# Fitting a nanobody to a thioesterase surface

A phenylalanine near the start of the target chain is the only aromatic residue in this binding site. Around it lie glycines, leucines and acidic side chains, some from the C-terminal tail. The target is a 4-hydroxybenzoyl-CoA thioesterase family active site protein from Devosiaceae, and the binder is a nanobody (VHH).

Target sequence: MTVFGGEFGSDGVYRFPVRVYFEDTDFSTNVYHAAYLKFFERARTEFLRALGIHHFELIAGGQAFAIREMTISYDSPAHIDDLLEIATEMTEVGRARMVLRQTLVRDGEIICRAGVVAVLLNEKGRPVRLPARLRGLLDRD

Starting nanobody: QLQLVESGGGLVQAGGSMRLSCAASRNTLLHWTGWHRQAPGKQRELVAKIMVESTEYADSVKGRFTISRDNTKNTVYLQMNSLKVEDTAVYYCAAHFPRRNRQYWGQGTQVTVSS

Every structure and outcome here is computed, and none is measured in a laboratory. Numbering runs sequentially along each chain and follows no antibody scheme.

At the start, the binder's CDR1 sets Leu29 and Leu30 against target Leu51 and Leu137, CDR2 covers target Phe8, and CDR3 reaches target Asp11, Glu89 and the tail around Asp139. Each round makes replacements in the working design, the best so far, and is compared with it.

## 1. N27D and R99T

With N27D and R99T, binding is expected to fall far below that of the starting design. In CDR1, Asn27 hydrogen-bonds to the backbone of target Arg133 and rests on Gly136. In CDR3, Arg99 lies against target Asp11 and forms a salt bridge with Glu89. The variant cannot be placed reliably. Both replacements make the binder more negative, which may suit this acidic site poorly.

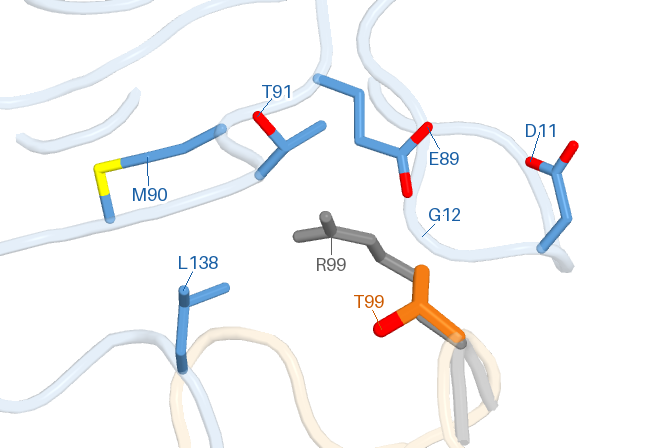
R99T near target Asp11 and Glu89, with the old side chain gray, the new one orange and target residues blue. In every panel, a dashed line is a polar contact in that particular model; the discussion ignores those that don't recur across predictions.

## 2. H31F

The H31F variant is predicted to be a far worse binder than the working design. His31 in CDR1 sits against target Asp139, whereas the variant has no dependable pose. Phenylalanine is larger and lacks histidine's polar nitrogens, but the contacts do not explain the loss in this sequence.

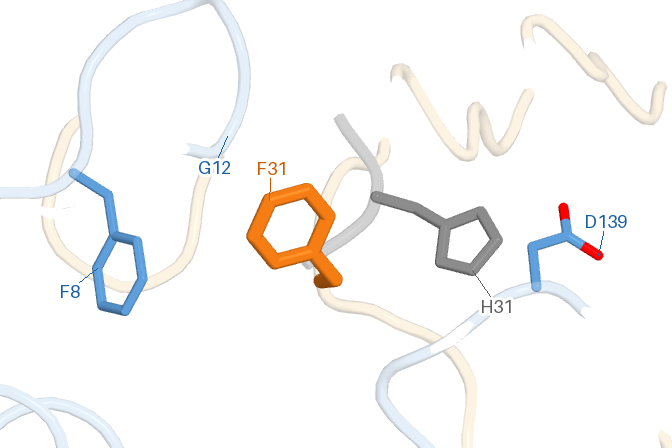
H31F laid onto the earlier design's pose, with target Phe8, Gly12 and Asp139.

## 3. R99G and R100H

Should R99G and R100H be made, predicted recognition of the target deteriorates sharply. Glycine cannot maintain Arg99's salt bridge to target Glu89 and may loosen CDR3, while Arg100 only grazes target Asp139 and Asp141. No convincing complex emerges. Position 99 is the likelier cause, though neither replacement is tested alone.

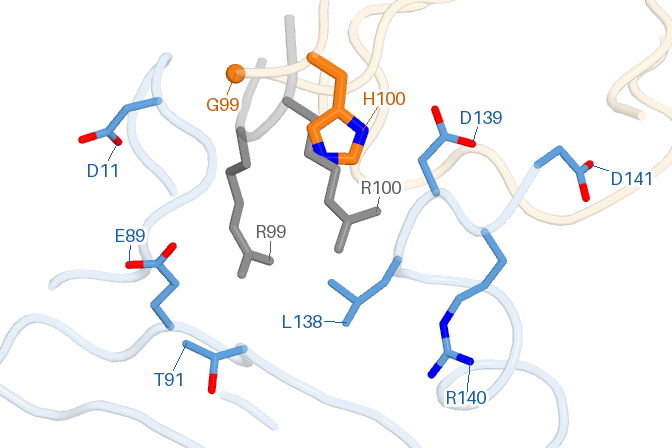
R99G and R100H with target Asp11, Glu89, Asp139 and Asp141.

## 4. S54L and R100S

Together, S54L and R100S make a tighter binder in the prediction. Ser54 in CDR2 hardly reaches target Phe8, but leucine packs against it, plausibly burying more nonpolar surface. Ser100, like the arginine before it, only brushes the target's tail, and binder Met51 gains contact with target Ser10. Credit belongs to the pair, and both enter the working design.

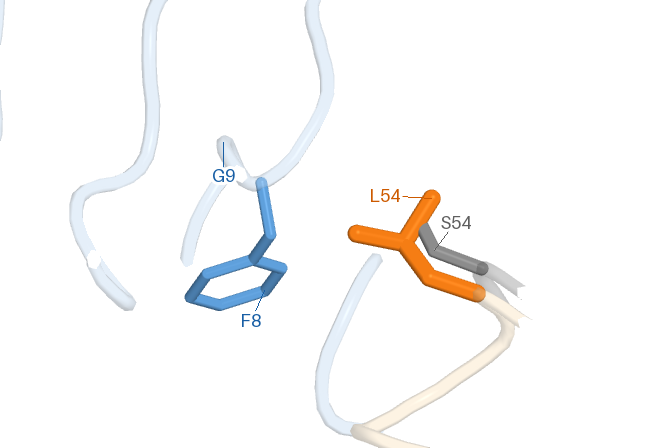
S54L beside target Phe8 and Gly9.

## 5. R99K and R102K

Once R99K and R102K are made, the binder is expected to grip about as tightly as the working design. In CDR3, Lys99 keeps the salt bridge to target Glu89 and adds packing against Asp11. Lys102 loses arginine's bridge to target Asp139 and finds no steady partner. A gain and a loss may cancel, and the pair is not kept.

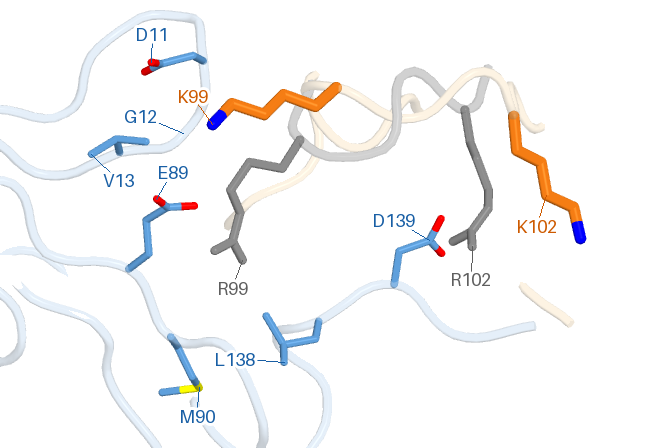
R99K and R102K with target Asp11, Glu89 and Asp139.

## 6. L29D

Under L29D, predicted affinity drops steeply. Leu29 in CDR1 nestles against target Leu51, Arg133 and Leu137, and with aspartate there the complex becomes uncertain. Burying a carboxylate among leucines is costly, and the nearby arginine apparently cannot compensate.

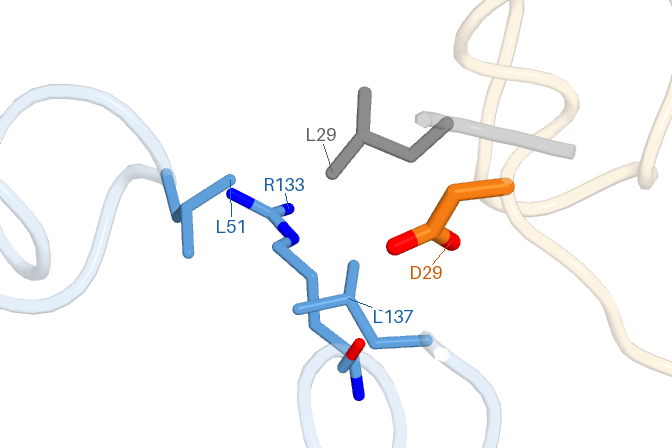
L29D laid onto the earlier design's pose, with target Leu51, Arg133 and Leu137.

## 7. L29G

With L29G, binding is expected to decrease greatly. Glycine leaves no side chain to cover the same target patch, and again no reliable pose is found. Since this replacement adds no charge, losing leucine's nonpolar bulk seems sufficient to account for both results at position 29.

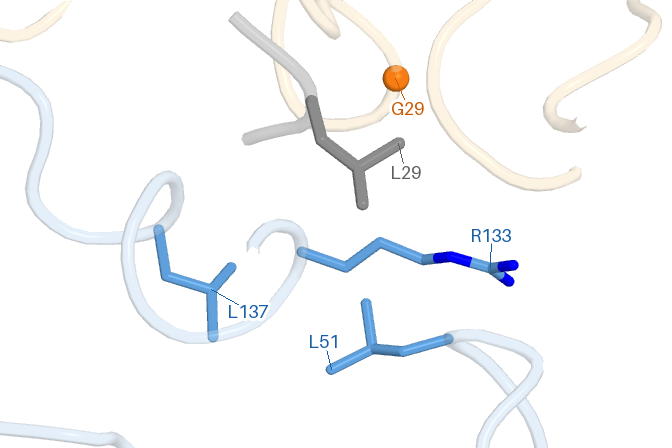
L29G facing target Leu51, Arg133 and Leu137.

## 8. V52L and S100N

The variant carrying V52L and S100N is modelled as a much worse binder. Val52 in CDR2 leans on target Phe8, while Ser100 just skims Asp139. The new residues cannot be located with confidence. Leucine's longer reach may crowd the ring, although an effect of asparagine on CDR3 remains possible.

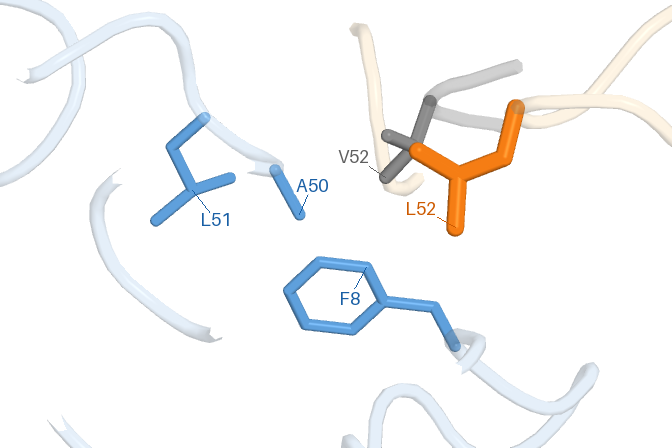
V52L with target Phe8, Ala50 and Leu51.

## 9. N27L and L54I

If N27L and L54I are made, recognition is predicted to deteriorate badly. Leucine's side chain cannot supply Asn27's hydrogen bond to the backbone of target Arg133. Isoleucine moves the branch point of binder residue 54, which rests on target Phe8. Without a trustworthy pose, either change could be responsible.

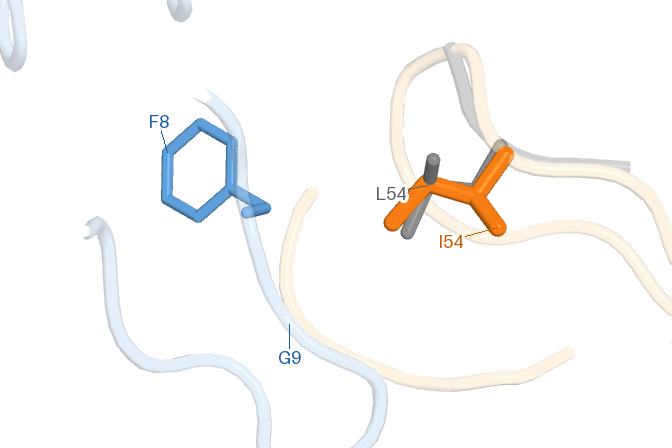
L54I next to target Phe8 and Gly9.

## 10. V52I and P98R

V52I with P98R is predicted to make a far looser binder. Val52 contacts target Phe8 and Pro98 contacts Asp11, but the variant settles into no clear arrangement. Removing proline may relax the shape of CDR3, and isoleucine adds bulk beside the ring. Offering a positive charge near an aspartate does not rescue this pair.

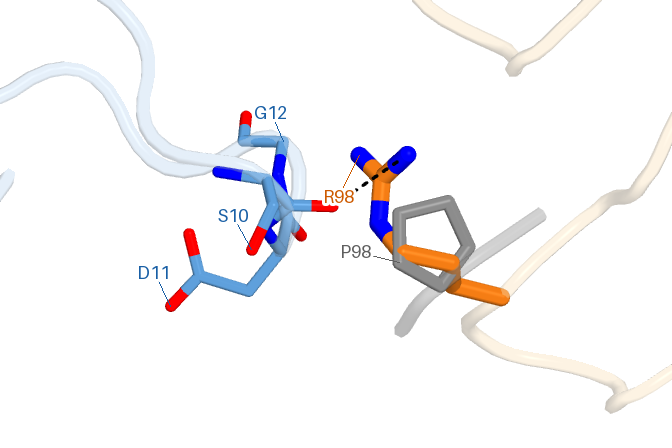
P98R with target Ser10, Asp11 and Gly12.

## 11. V52I and Y104L

Once V52I and Y104L are made, the modelled grip is much looser. Besides altering the contact with target Phe8, the pair removes Tyr104, a CDR3 residue that both packs against and hydrogen-bonds to target Asp139. The resulting pose is unreliable. Every variant at position 52 fares poorly, but each carries a second replacement, so a need for valine is only suggested.

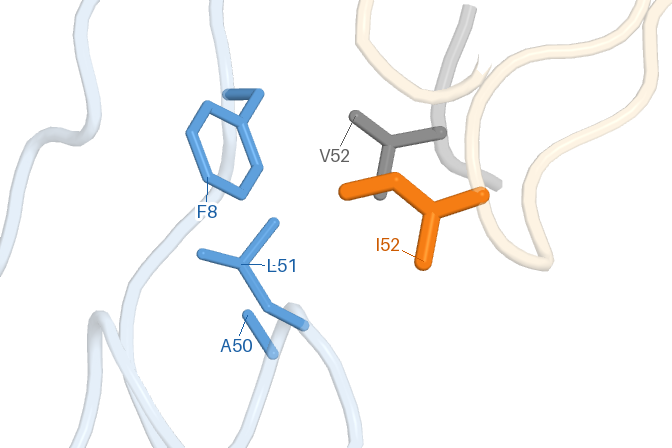
V52I near target Phe8, Ala50 and Leu51.

## 12. M51K and L54T

Under M51K and L54T, computed affinity goes down sharply. Met51 lies over target Ser10 and Gly12, and Leu54 against Phe8. Both replacements make this face of CDR2 more polar, probably weakening its packing, though no credible complex is available to show it.

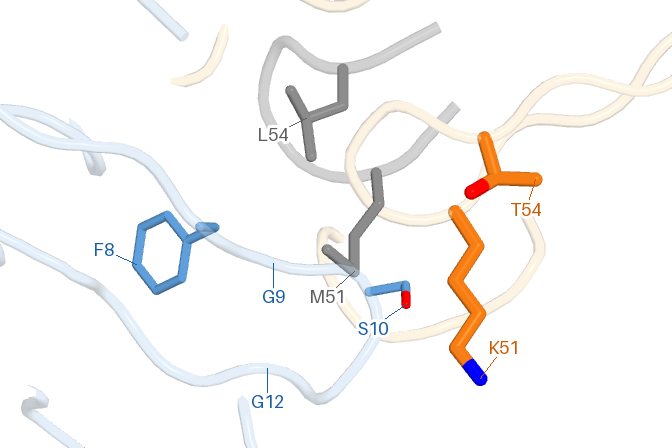
M51K and L54T with target Phe8, Gly9, Ser10 and Gly12.

## 13. L54F

With L54F, binding is expected to fall far below that of the working design. Leucine's contact with target Phe8 gives way to an uncertain pose. Aromatic rings can stack, but only with suitable room and orientation, so shape seems to matter here as well as hydrophobicity.

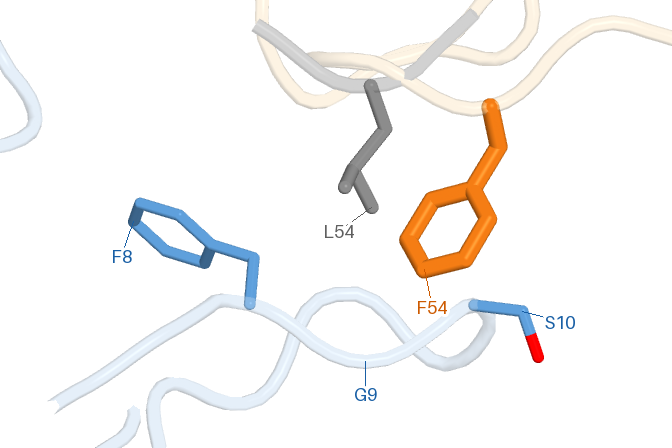
L54F beside target Phe8, Gly9 and Ser10.

## 14. E53R and R99K

The variant with E53R and R99K is predicted to be a better binder. Glu53 in CDR2 has no steady partner, while Arg53 lightly touches target Gly6 and Ala50. Lys99 again keeps the bridge to target Glu89 and adds contact with Asp11, although binder Leu54 comes away from target Phe8. The charge reversal may suit the acidic site, and lysine may fit better, but their shares cannot be separated. Both are carried forward.

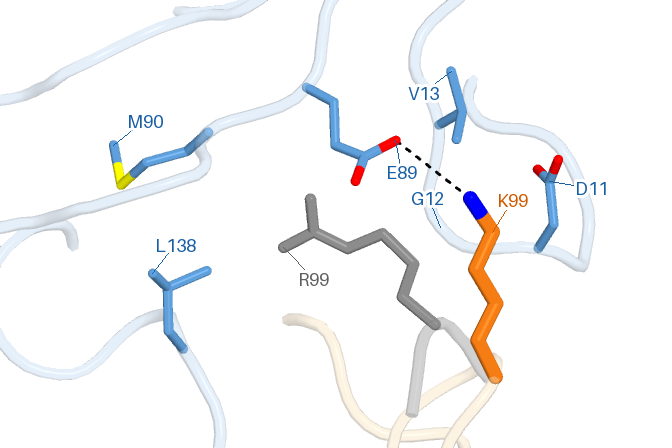
R99K with target Asp11, Gly12 and Glu89.

## 15. Q103E

Should Q103E be made, recognition is expected to continue essentially unaltered. Neither glutamine nor glutamate at this CDR3 position holds a lasting contact with the target, which probably explains the tolerance. Binder Arg26 gains a hydrogen bond to the backbone of target Arg140 without evident benefit. The working design keeps Gln103.

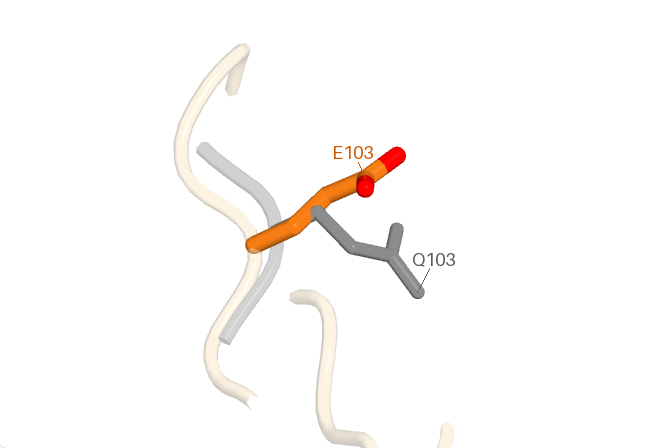
Q103E, with no target residue close enough to be drawn.

## 16. H31F

On the present working design, H31F is predicted to make a tighter binder, and it is kept. His31 packs against and hydrogen-bonds to target Asp139. Phe31 gives up that bond but covers Leu138 as well, a plausible nonpolar gain. Binder Arg26 trades its salt bridge with target Asp139 for a hydrogen bond to the backbone of Gly136.

The same replacement does far worse in round 2. Its effect evidently depends on the intervening changes at binder positions 53, 54, 99 and 100, though the contacts do not show how.

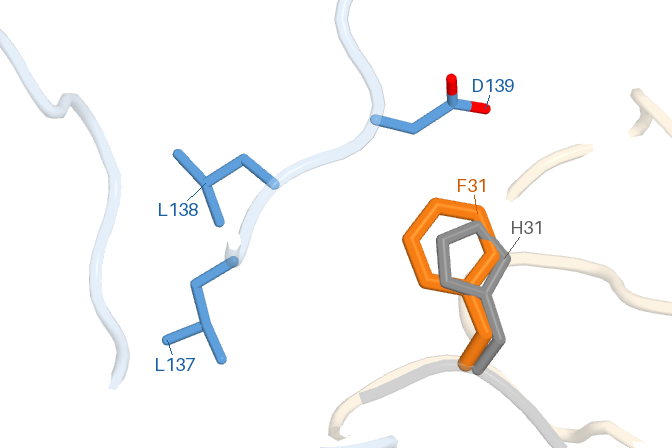
H31F with target Leu137, Leu138 and Asp139.

## 17. R26N and F31Y

Once R26N and F31Y are made, the binder is expected to grip far more loosely. Arg26 in CDR1 hydrogen-bonds to the backbone of target Gly136 and Leu138, despite the like charge of nearby Arg140. Asparagine may be too short to do so, and tyrosine's hydroxyl may disturb the ring's fit against target Leu138 and Asp139. The variant yields no secure pose to decide between these explanations and is set aside.

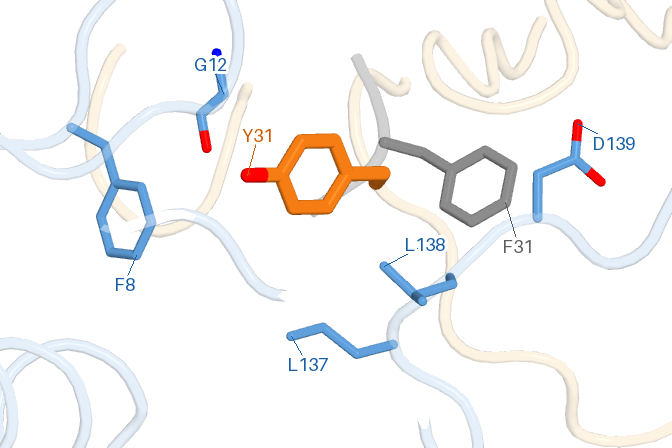
F31Y laid onto the earlier design's pose, with target Phe8, Leu138 and Asp139.

## The resulting design and its interface

The best design overall comes from round 16 and carries H31F, E53R, S54L, R99K and R100S. It ranks far above the start in predicted binding, and its interface is modelled with moderate confidence.

Final nanobody: QLQLVESGGGLVQAGGSMRLSCAASRNTLLFWTGWHRQAPGKQRELVAKIMVRLTEYADSVKGRFTISRDNTKNTVYLQMNSLKVEDTAVYYCAAHFPKSNRQYWGQGTQVTVSS

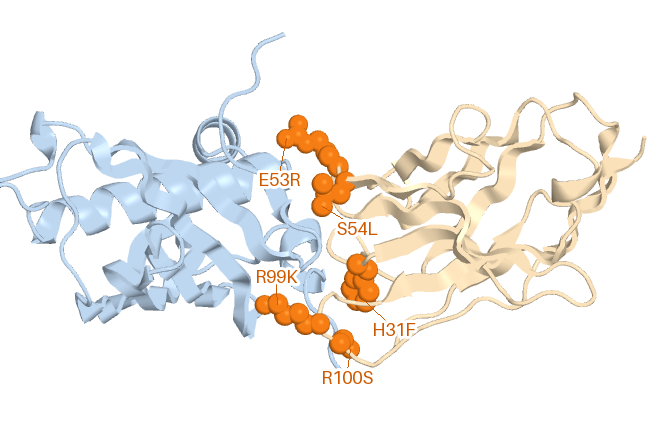
The whole final complex, with the target pale blue, the binder pale orange and side chains that differ from the start as orange spheres.

The predictions favor a closely fitted nonpolar core. In CDR1, this means Leu29 against target Leu51 and Leu137, Leu30 against Phe8 and Leu137 and, in this sequence context, Phe31 against Leu138 and Asp139. In CDR2, it means Met51, Val52 and Leu54 along the target stretch from Phe8 to Gly12.

Around that core, the favored design has polar side chains with specific partners. Binder Arg26 and Asn27 donate hydrogen bonds to the target backbone, Tyr104 bonds to target Asp139, and a positive residue at 99, next to Pro98, pairs with target Glu89. Binder Trp32 and Phe97 also make contact but are never varied, while position 103 tolerates glutamate.

The clearest things to avoid are aspartate or glycine at binder position 29 and phenylalanine at 54. With less certainty, because the evidence comes from paired replacements, the predictions also disfavor enlarging Val52, making positions 51 and 54 polar, removing the charge at 99, and giving up the hydrogen bonds of Arg26, Asn27 or Tyr104.